The target is a bacterial DUF1579 domain-containing protein.

Target sequence: MSENDFDFFHGRWRVANRKIADIVGRGTEWVEFEATSDCRPVLGGAANIDTLRADGWEGMTLRQYDPAEDVWRIWWASTRAPGQLDPPLEGRFTDGHGVFFGDDVVGGHAVKLRFDWTAGDEPVWQQQFSYDDGQTWETNWVMRFTRTA

Starting minibinder: MERELRSWEGVNIVMAAVYILRGRRIRVIEILFTSLEDAERVAERIRREFPNARVSVIQYRGPGRYYVVVVVEL

The predicted pose of the binder on its target:
């Protein structure tokens, strides 16, 4: 059942982050930091929400399944951009791998946005940008999850 | 540096974190502005008062008209 595609992610996690230090400037240097995540079902299990807590900031992700279109939508907000809710990415899972697409404007430039989820006991998430309308993709953030509850 | 920056009028720190760059701890502070002029003025003051810090002014994405002063203390 596609509505259960994110069930692997319910619970609490230690999150090992690697991310390009200057995503806006398209830098090449990677930084590392640790965070925690706490994800729970909402809307009777049709959605889930998590809080990602990092040193000095936090984020919130809402993921909601649309059964009519058979698609997940993923929304993001954080303390680094107060009062803003990013437009959602849309996508779905196939065989435990989820791919989600959106559009963004970064440093004044239009980009295509992509998330990849690898489900499992130690899930992985990554973010990729395309600056050429989806022809090539650059990974700029990776999260590796270890369950803590 | 962070404590002093928090005391400055008009400074809205939205992130203050320690990251690891090539095995070294670095400190990163992000300060949010709605005016490029204000962001640049504060960035220049930081450069003067903390000459060893790297300071950038970045336009935050999209329809939001935010500017971020990014301060890296090595």
């Amino acid at each position: 059942m596609s509505e259960n595609d994110f069930d692997f992610f319910h619970g609490r996690w230690r999150v090992a982050n690697r991310k390009i230090a200057d995503i806006v400037g398209r830098g090449t240097e990677w930084v590392e930091f640790e965070a925690t995540s706490d994800c729970r079902p909402v809307l009777g299990g049709a959605a889930n929400i998590d809080t990602l807590r990092a040193d000095g900031w936090e984020g919130m992700t809402l993921r909601q399944y649309d059964p009519a279109e058979d698609v997940w939508r993923i929304w993001w907000a954080s303390t680094r951009a107060p009062g803003q809710l990013d437009p959602p990415l849309e996508g779905r899972f196939t065989d435990g791998h989820g791919v989600f697409f959106g559009d963004d404007v970064v440093g004044g430039h239009a980009v295509k946005l992509r998330f990849d989820w690898t489900a499992g006991d130690e899930p992985v998430w990554q973010q990729q940008f395309s600056y050429d309308d989806g022809q090539t993709w650059e990974t700029n953030w990776v999260m590796r999850f270890t369950r803590t509850a | 540096m962070e404590r002093e920056l928090r005391s400055w009028e008009g400074v809205n720190i939205v992130m203050a974190a320690v990251y690891i760059l090539r095995g070294r701890r670095i400190r990163v502070i992000e300060i949010l502005f709605t005016s490029l002029e204000d962001a640049e003025r504060v960035a220049e003051r930081i450069r003067r008062e903390f000459p060893n810090a790297r300071v950038s002014v970045i336009q935050y994405r999209g329809p939001g008209r935010y500017y971020v002063v990014v301060v890296v203390e090595l």

All structures and changes in binding described here are computed predictions, not laboratory measurements.

Binder loop residue G62 only grazes target V105. What is the predicted effect of G62W on binding? Strongly positive. The tryptophan packs against target Q84 and hydrogen-bonds to it, probably anchoring the loop as glycine cannot. Binder Y19, Y60 and Y67 also gain contacts. This variant becomes the template, the best design so far, on which further replacements are made.

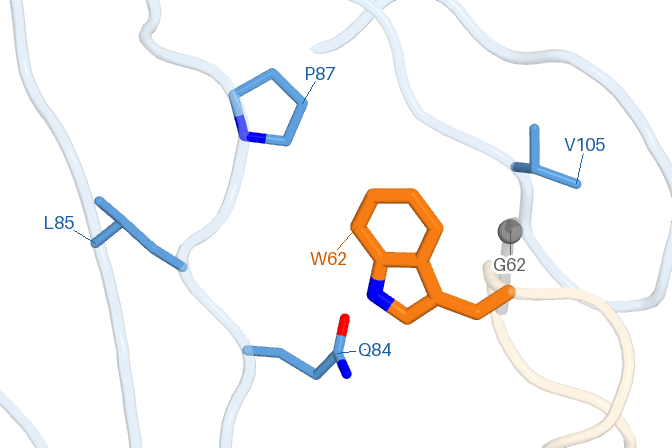
G62W near target Q84 and V105, with the old residue gray, the new one orange and target residues blue. Throughout, dashed lines are the polar contacts of just the one model drawn; the discussion ignores those that don't recur across predictions.

Binder A16 brushes target D55 and G56, while binder E30 forms a salt bridge with target R80, and binder R61 with target D86 and D104. How does A16R+E30S+R61Q affect modelled recognition? It suffers badly, and no reliable pose emerges. Removing the bridging charges is a plausible cause, though A16R may contribute.

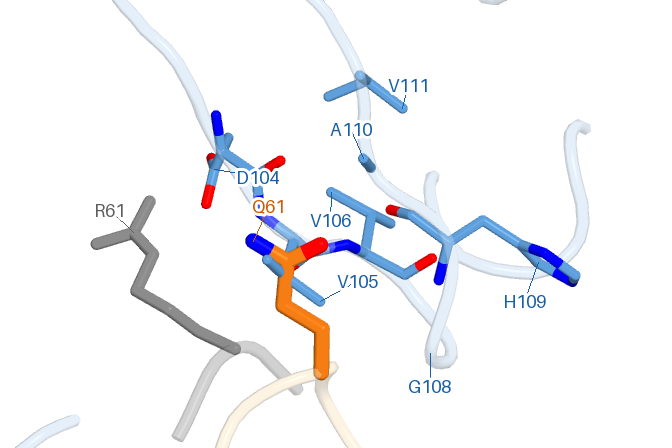
R61Q, overlaid on the template's pose, near target D104 and V105.

In the binder's first strand, V18 makes a backbone hydrogen bond to target D55, and Y19 touches target V31, F33 and W57. How does V18Q+Y19F+E30K+R61I, which also alters both bridging residues, change predicted affinity? It lowers it sharply, leaving no dependable pose. Lysine at binder position 30 may repel target R80, but no replacement is isolated.

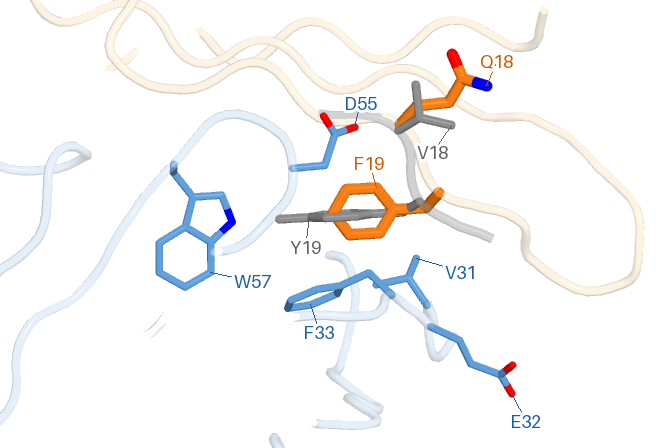
Y19F+V18Q, overlaid on the template's pose, near target F33, D55 and W57.

Binder Y19 hydrogen-bonds to target W57, binder R22 pairs with target E29, and binder I58 rests on target V24. What does Y19W+R22K+I58E do to predicted binding? The effect is about neutral, so the template stays. Binder W19 packs against target K19, V31 and F33, and the new lysine keeps the bridge. Any gain may be offset as binder E58 approaches acidic target D22 and binder R61 loses its bridges.

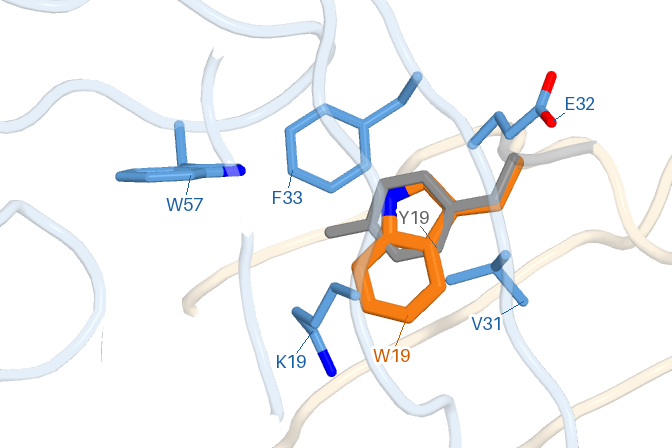
Y19W beside target K19, V31 and F33.

Binder M15 lies against target W57 and R80, binder A17 skims target D55, and binder Y60 meets target V24 and V106. How does modelled recognition respond to M15R+A17K+Y19V+Y60V, which also replaces the ring on target F33? It deteriorates greatly, with no convincing pose. The valines may leave packing gaps, and the arginine may repel target R80.

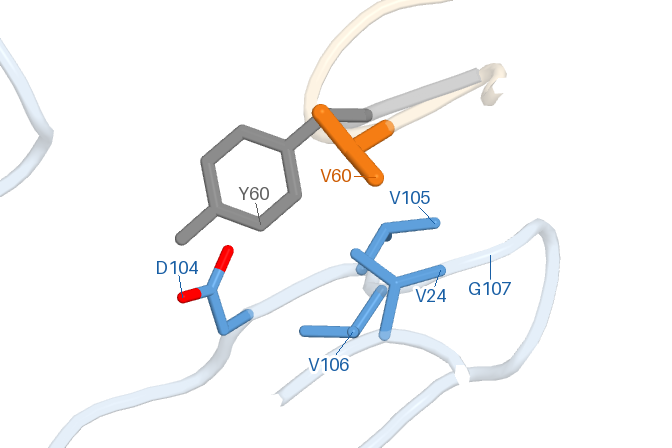
Y60V, overlaid on the template's pose, near target V24 and V106.

Binder loop residue R22 bridges to target E29. How does R22L change expected affinity? It lowers it greatly. Leucine finds no lasting contact, and binder Y19 loses its bond to target W57. This single replacement suggests that positive charge matters near the target's glutamate.

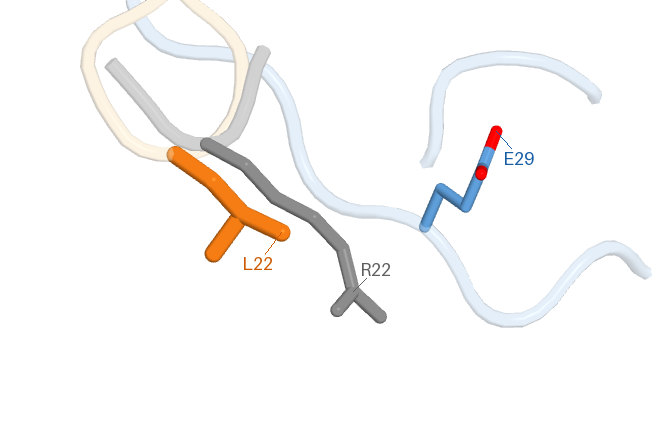
R22L near target E29.

Binder V14 packs against target R80 and P82, binder Q59 pairs backbones with target G107, binder Y60 touches target V24 and V106, and binder R65 grazes target Q84. What is the predicted effect of V14A+Q59E+Y60F+R65Y? Strongly negative. Alanine no longer reaches target P82, the backbone bond disappears, and phenylalanine merely brushes target A81. These losses probably add up.

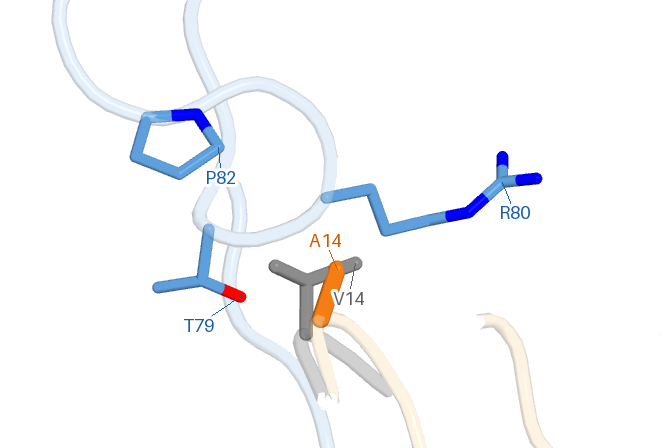
V14A beside target T79, R80 and P82.

Binder L32, in the second strand, covers target P82, while binder A16 borders target G56 and binder R22 pairs with target E29. What happens to modelled recognition with A16L+R22K+L32D? It suffers severely, and the binder cannot be placed reliably. R22K appeared in a neutral variant, so crowding at position 16 or a charge against the proline seems likelier to blame.

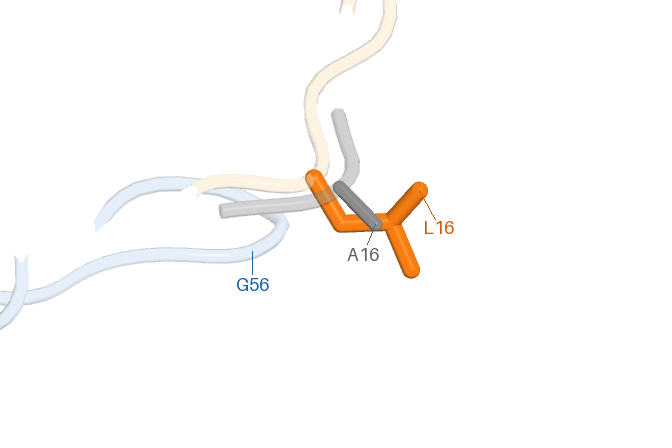
A16L beside target G56.

Binder S56, in the third strand, has no stable partner, while binder Y19 and I58 rest on target F33 and V24, respectively. How does Y19W+S56R+I58E change predicted affinity? It raises it, giving a new template. Binder R56 forms a salt bridge with target D22 and a hydrogen bond to the backbone of target A21. The neutral variant shared Y19W+I58E, which points to S56R, although that variant also carried R22K.

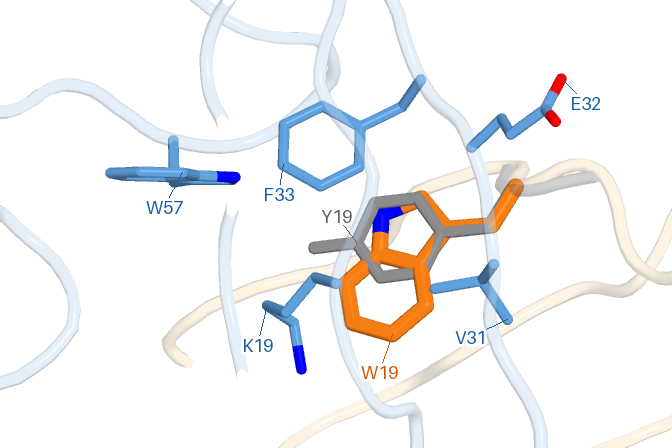
Y19W among target K19, V31, F33 and W57.

Binder A16 and A17 now lie by target D55, while binder E30 and R56 bridge to target R80 and D22, respectively. What is the predicted effect of A16L+A17F+E30A+R56E? Heavily negative, with no trustworthy pose. Likely contributors are the removal of both bridges, repulsion from target D22 and added bulk on the first strand.

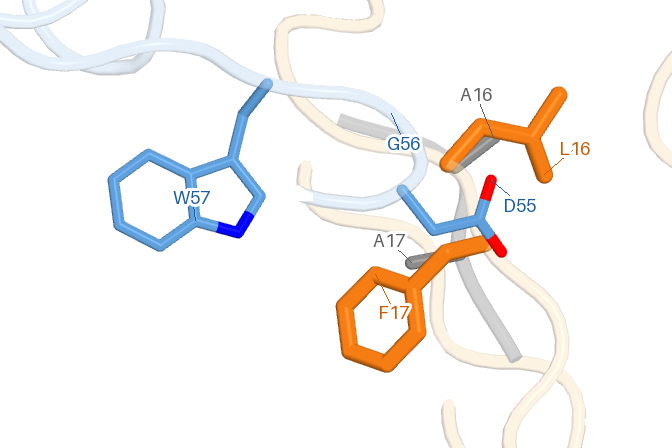
A17F+A16L, overlaid on the template's pose, near target D55, G56 and W57.

Along the strand from those alanines, binder L21 packs against target E29 and V31. How does A16S+A17E+L21V affect modelled recognition? It suffers. Valine keeps both partners and the glutamate reaches target F33 and W57, but binder V18 loses its backbone bond to target D55, and binder W19 and I20 lose some packing. Disturbing the strand may outweigh the gains.

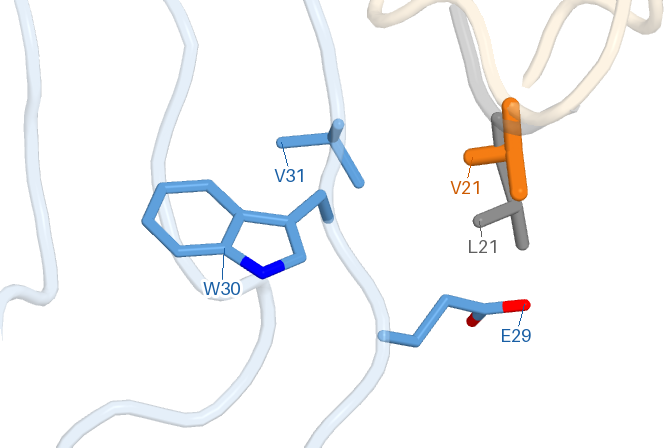
L21V beside target E29, W30 and V31.

Binder E9 has no settled contact, whereas binder R22, L32 and Y67 engage target E29, P82 and R80, respectively. How does E9P+R22K+L32M+Y67R change expected affinity? It raises it, and this becomes the template. Binder Y60 gains packing with target R80 and A81 and a hydrogen bond to the former's backbone. Yet binder K22 and M32 make only glancing contact, and binder R67 sits near a like charge, so the contacts explain the gain poorly.

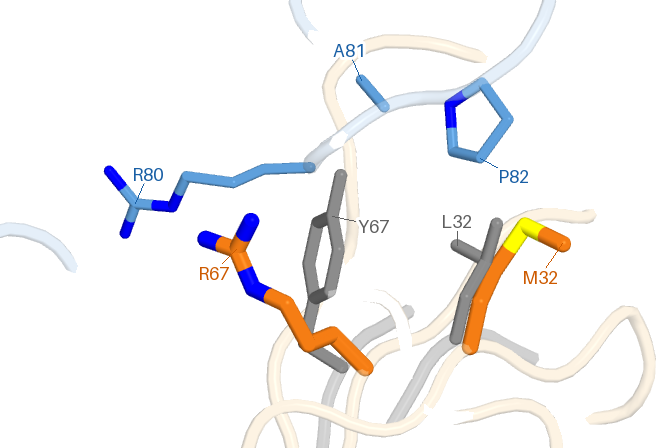
Y67R+L32M near target R80, A81 and P82.

Binder L21 still lies against target E29 and V31. What is the predicted effect of L21N? Neutral, so the template is unchanged. Asparagine hydrogen-bonds to target E29 and still touches target V31, apparently compensating for its smaller hydrophobic surface.

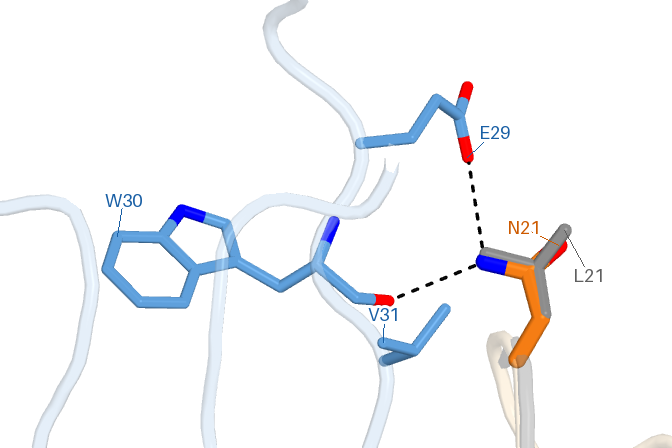
L21N beside target E29 and V31.

Binder V18 bonds through its backbone to target D55, binder L21 touches target V31, and binder E58 rests on target V24 near D22. How does modelled recognition respond to V18F+L21M+E58W? It declines. The replaced positions keep their packing and backbone bond, but binder R56 loses its bond to target A21, and binder Y60 its packing with target R80. Perhaps the glutamate helps orient binder R56.

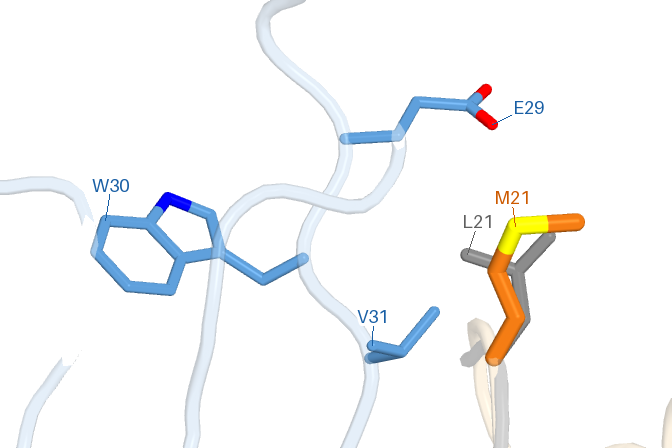
L21M beside target E29, W30 and V31.

Binder M32 skims target P82, and binder Q59, next to E58, skims target G107 and G108. How does M32H+E58H+Q59L change predicted affinity? It lowers it. The histidines pack against target P82 and V24, but the same contacts of binder R56 and Y60 vanish again. This supports a positioning role for binder E58 without isolating it.

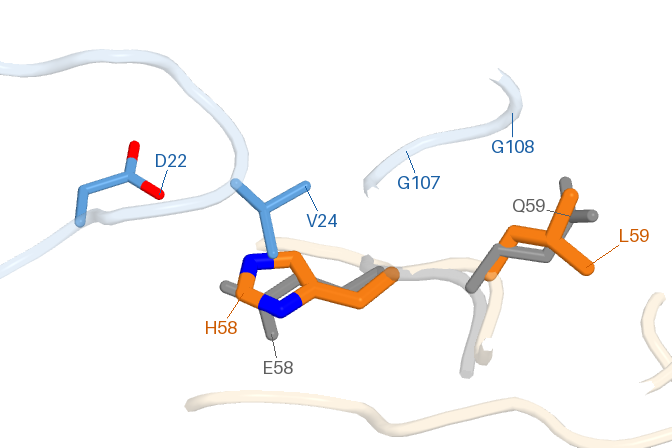
E58H+Q59L near target D22, V24, G107 and G108.

Binder V14 touches target R80 and P82, binder A17 meets target D55, and binder R61 engages target P87, D103, D104 and V105. What is the predicted effect of V14Y+A17R+R61E? Strongly negative, with no credible pose. Reversing the charge beside the target's aspartates probably causes repulsion, and the larger side chains may crowd the interface.

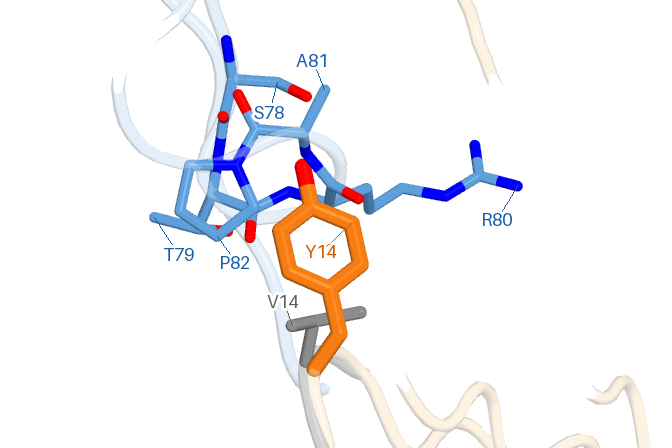
V14Y, overlaid on the template's pose, near target R80 and P82.

The best design overall carries E9P+Y19W+R22K+L32M+S56R+I58E+G62W+Y67R. It has a confidently modelled interface and is predicted to bind far better than the start.

Final sequence: MERELRSWPGVNIVMAAVWILKGRRIRVIEIMFTSLEDAERVAERIRREFPNARVRVEQYRWPGRYRVVVVVEL

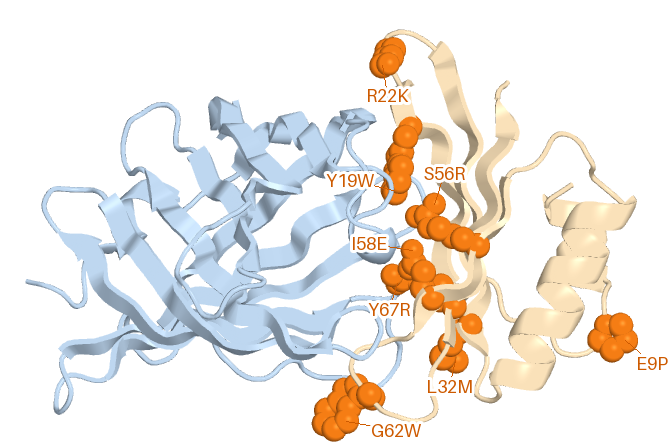
The final complex, with the target pale blue, the binder pale orange and side chains that differ from the start as orange spheres.

The predictions favor a binder whose first strand makes backbone hydrogen bonds from positions 18 and 20 to target D55 and E32, supported by hydrophobic side chains at 14 and 15, small ones at 16 and 17, and an aromatic ring at 19. Position 21 accepts leucine or asparagine. Tryptophan at binder position 62, against target Q84, is the clearest single gain.

They also favor matched charges: binder E30 opposite target R80, and positive side chains at binder positions 22, 56 and 61 near target E29, D22 and D104, respectively. They argue directly against leucine at binder position 22. On the weaker evidence of combined replacements, they also discourage removing the other matched charges, enlarging binder positions 16 and 17, or exchanging binder E58 for a ring.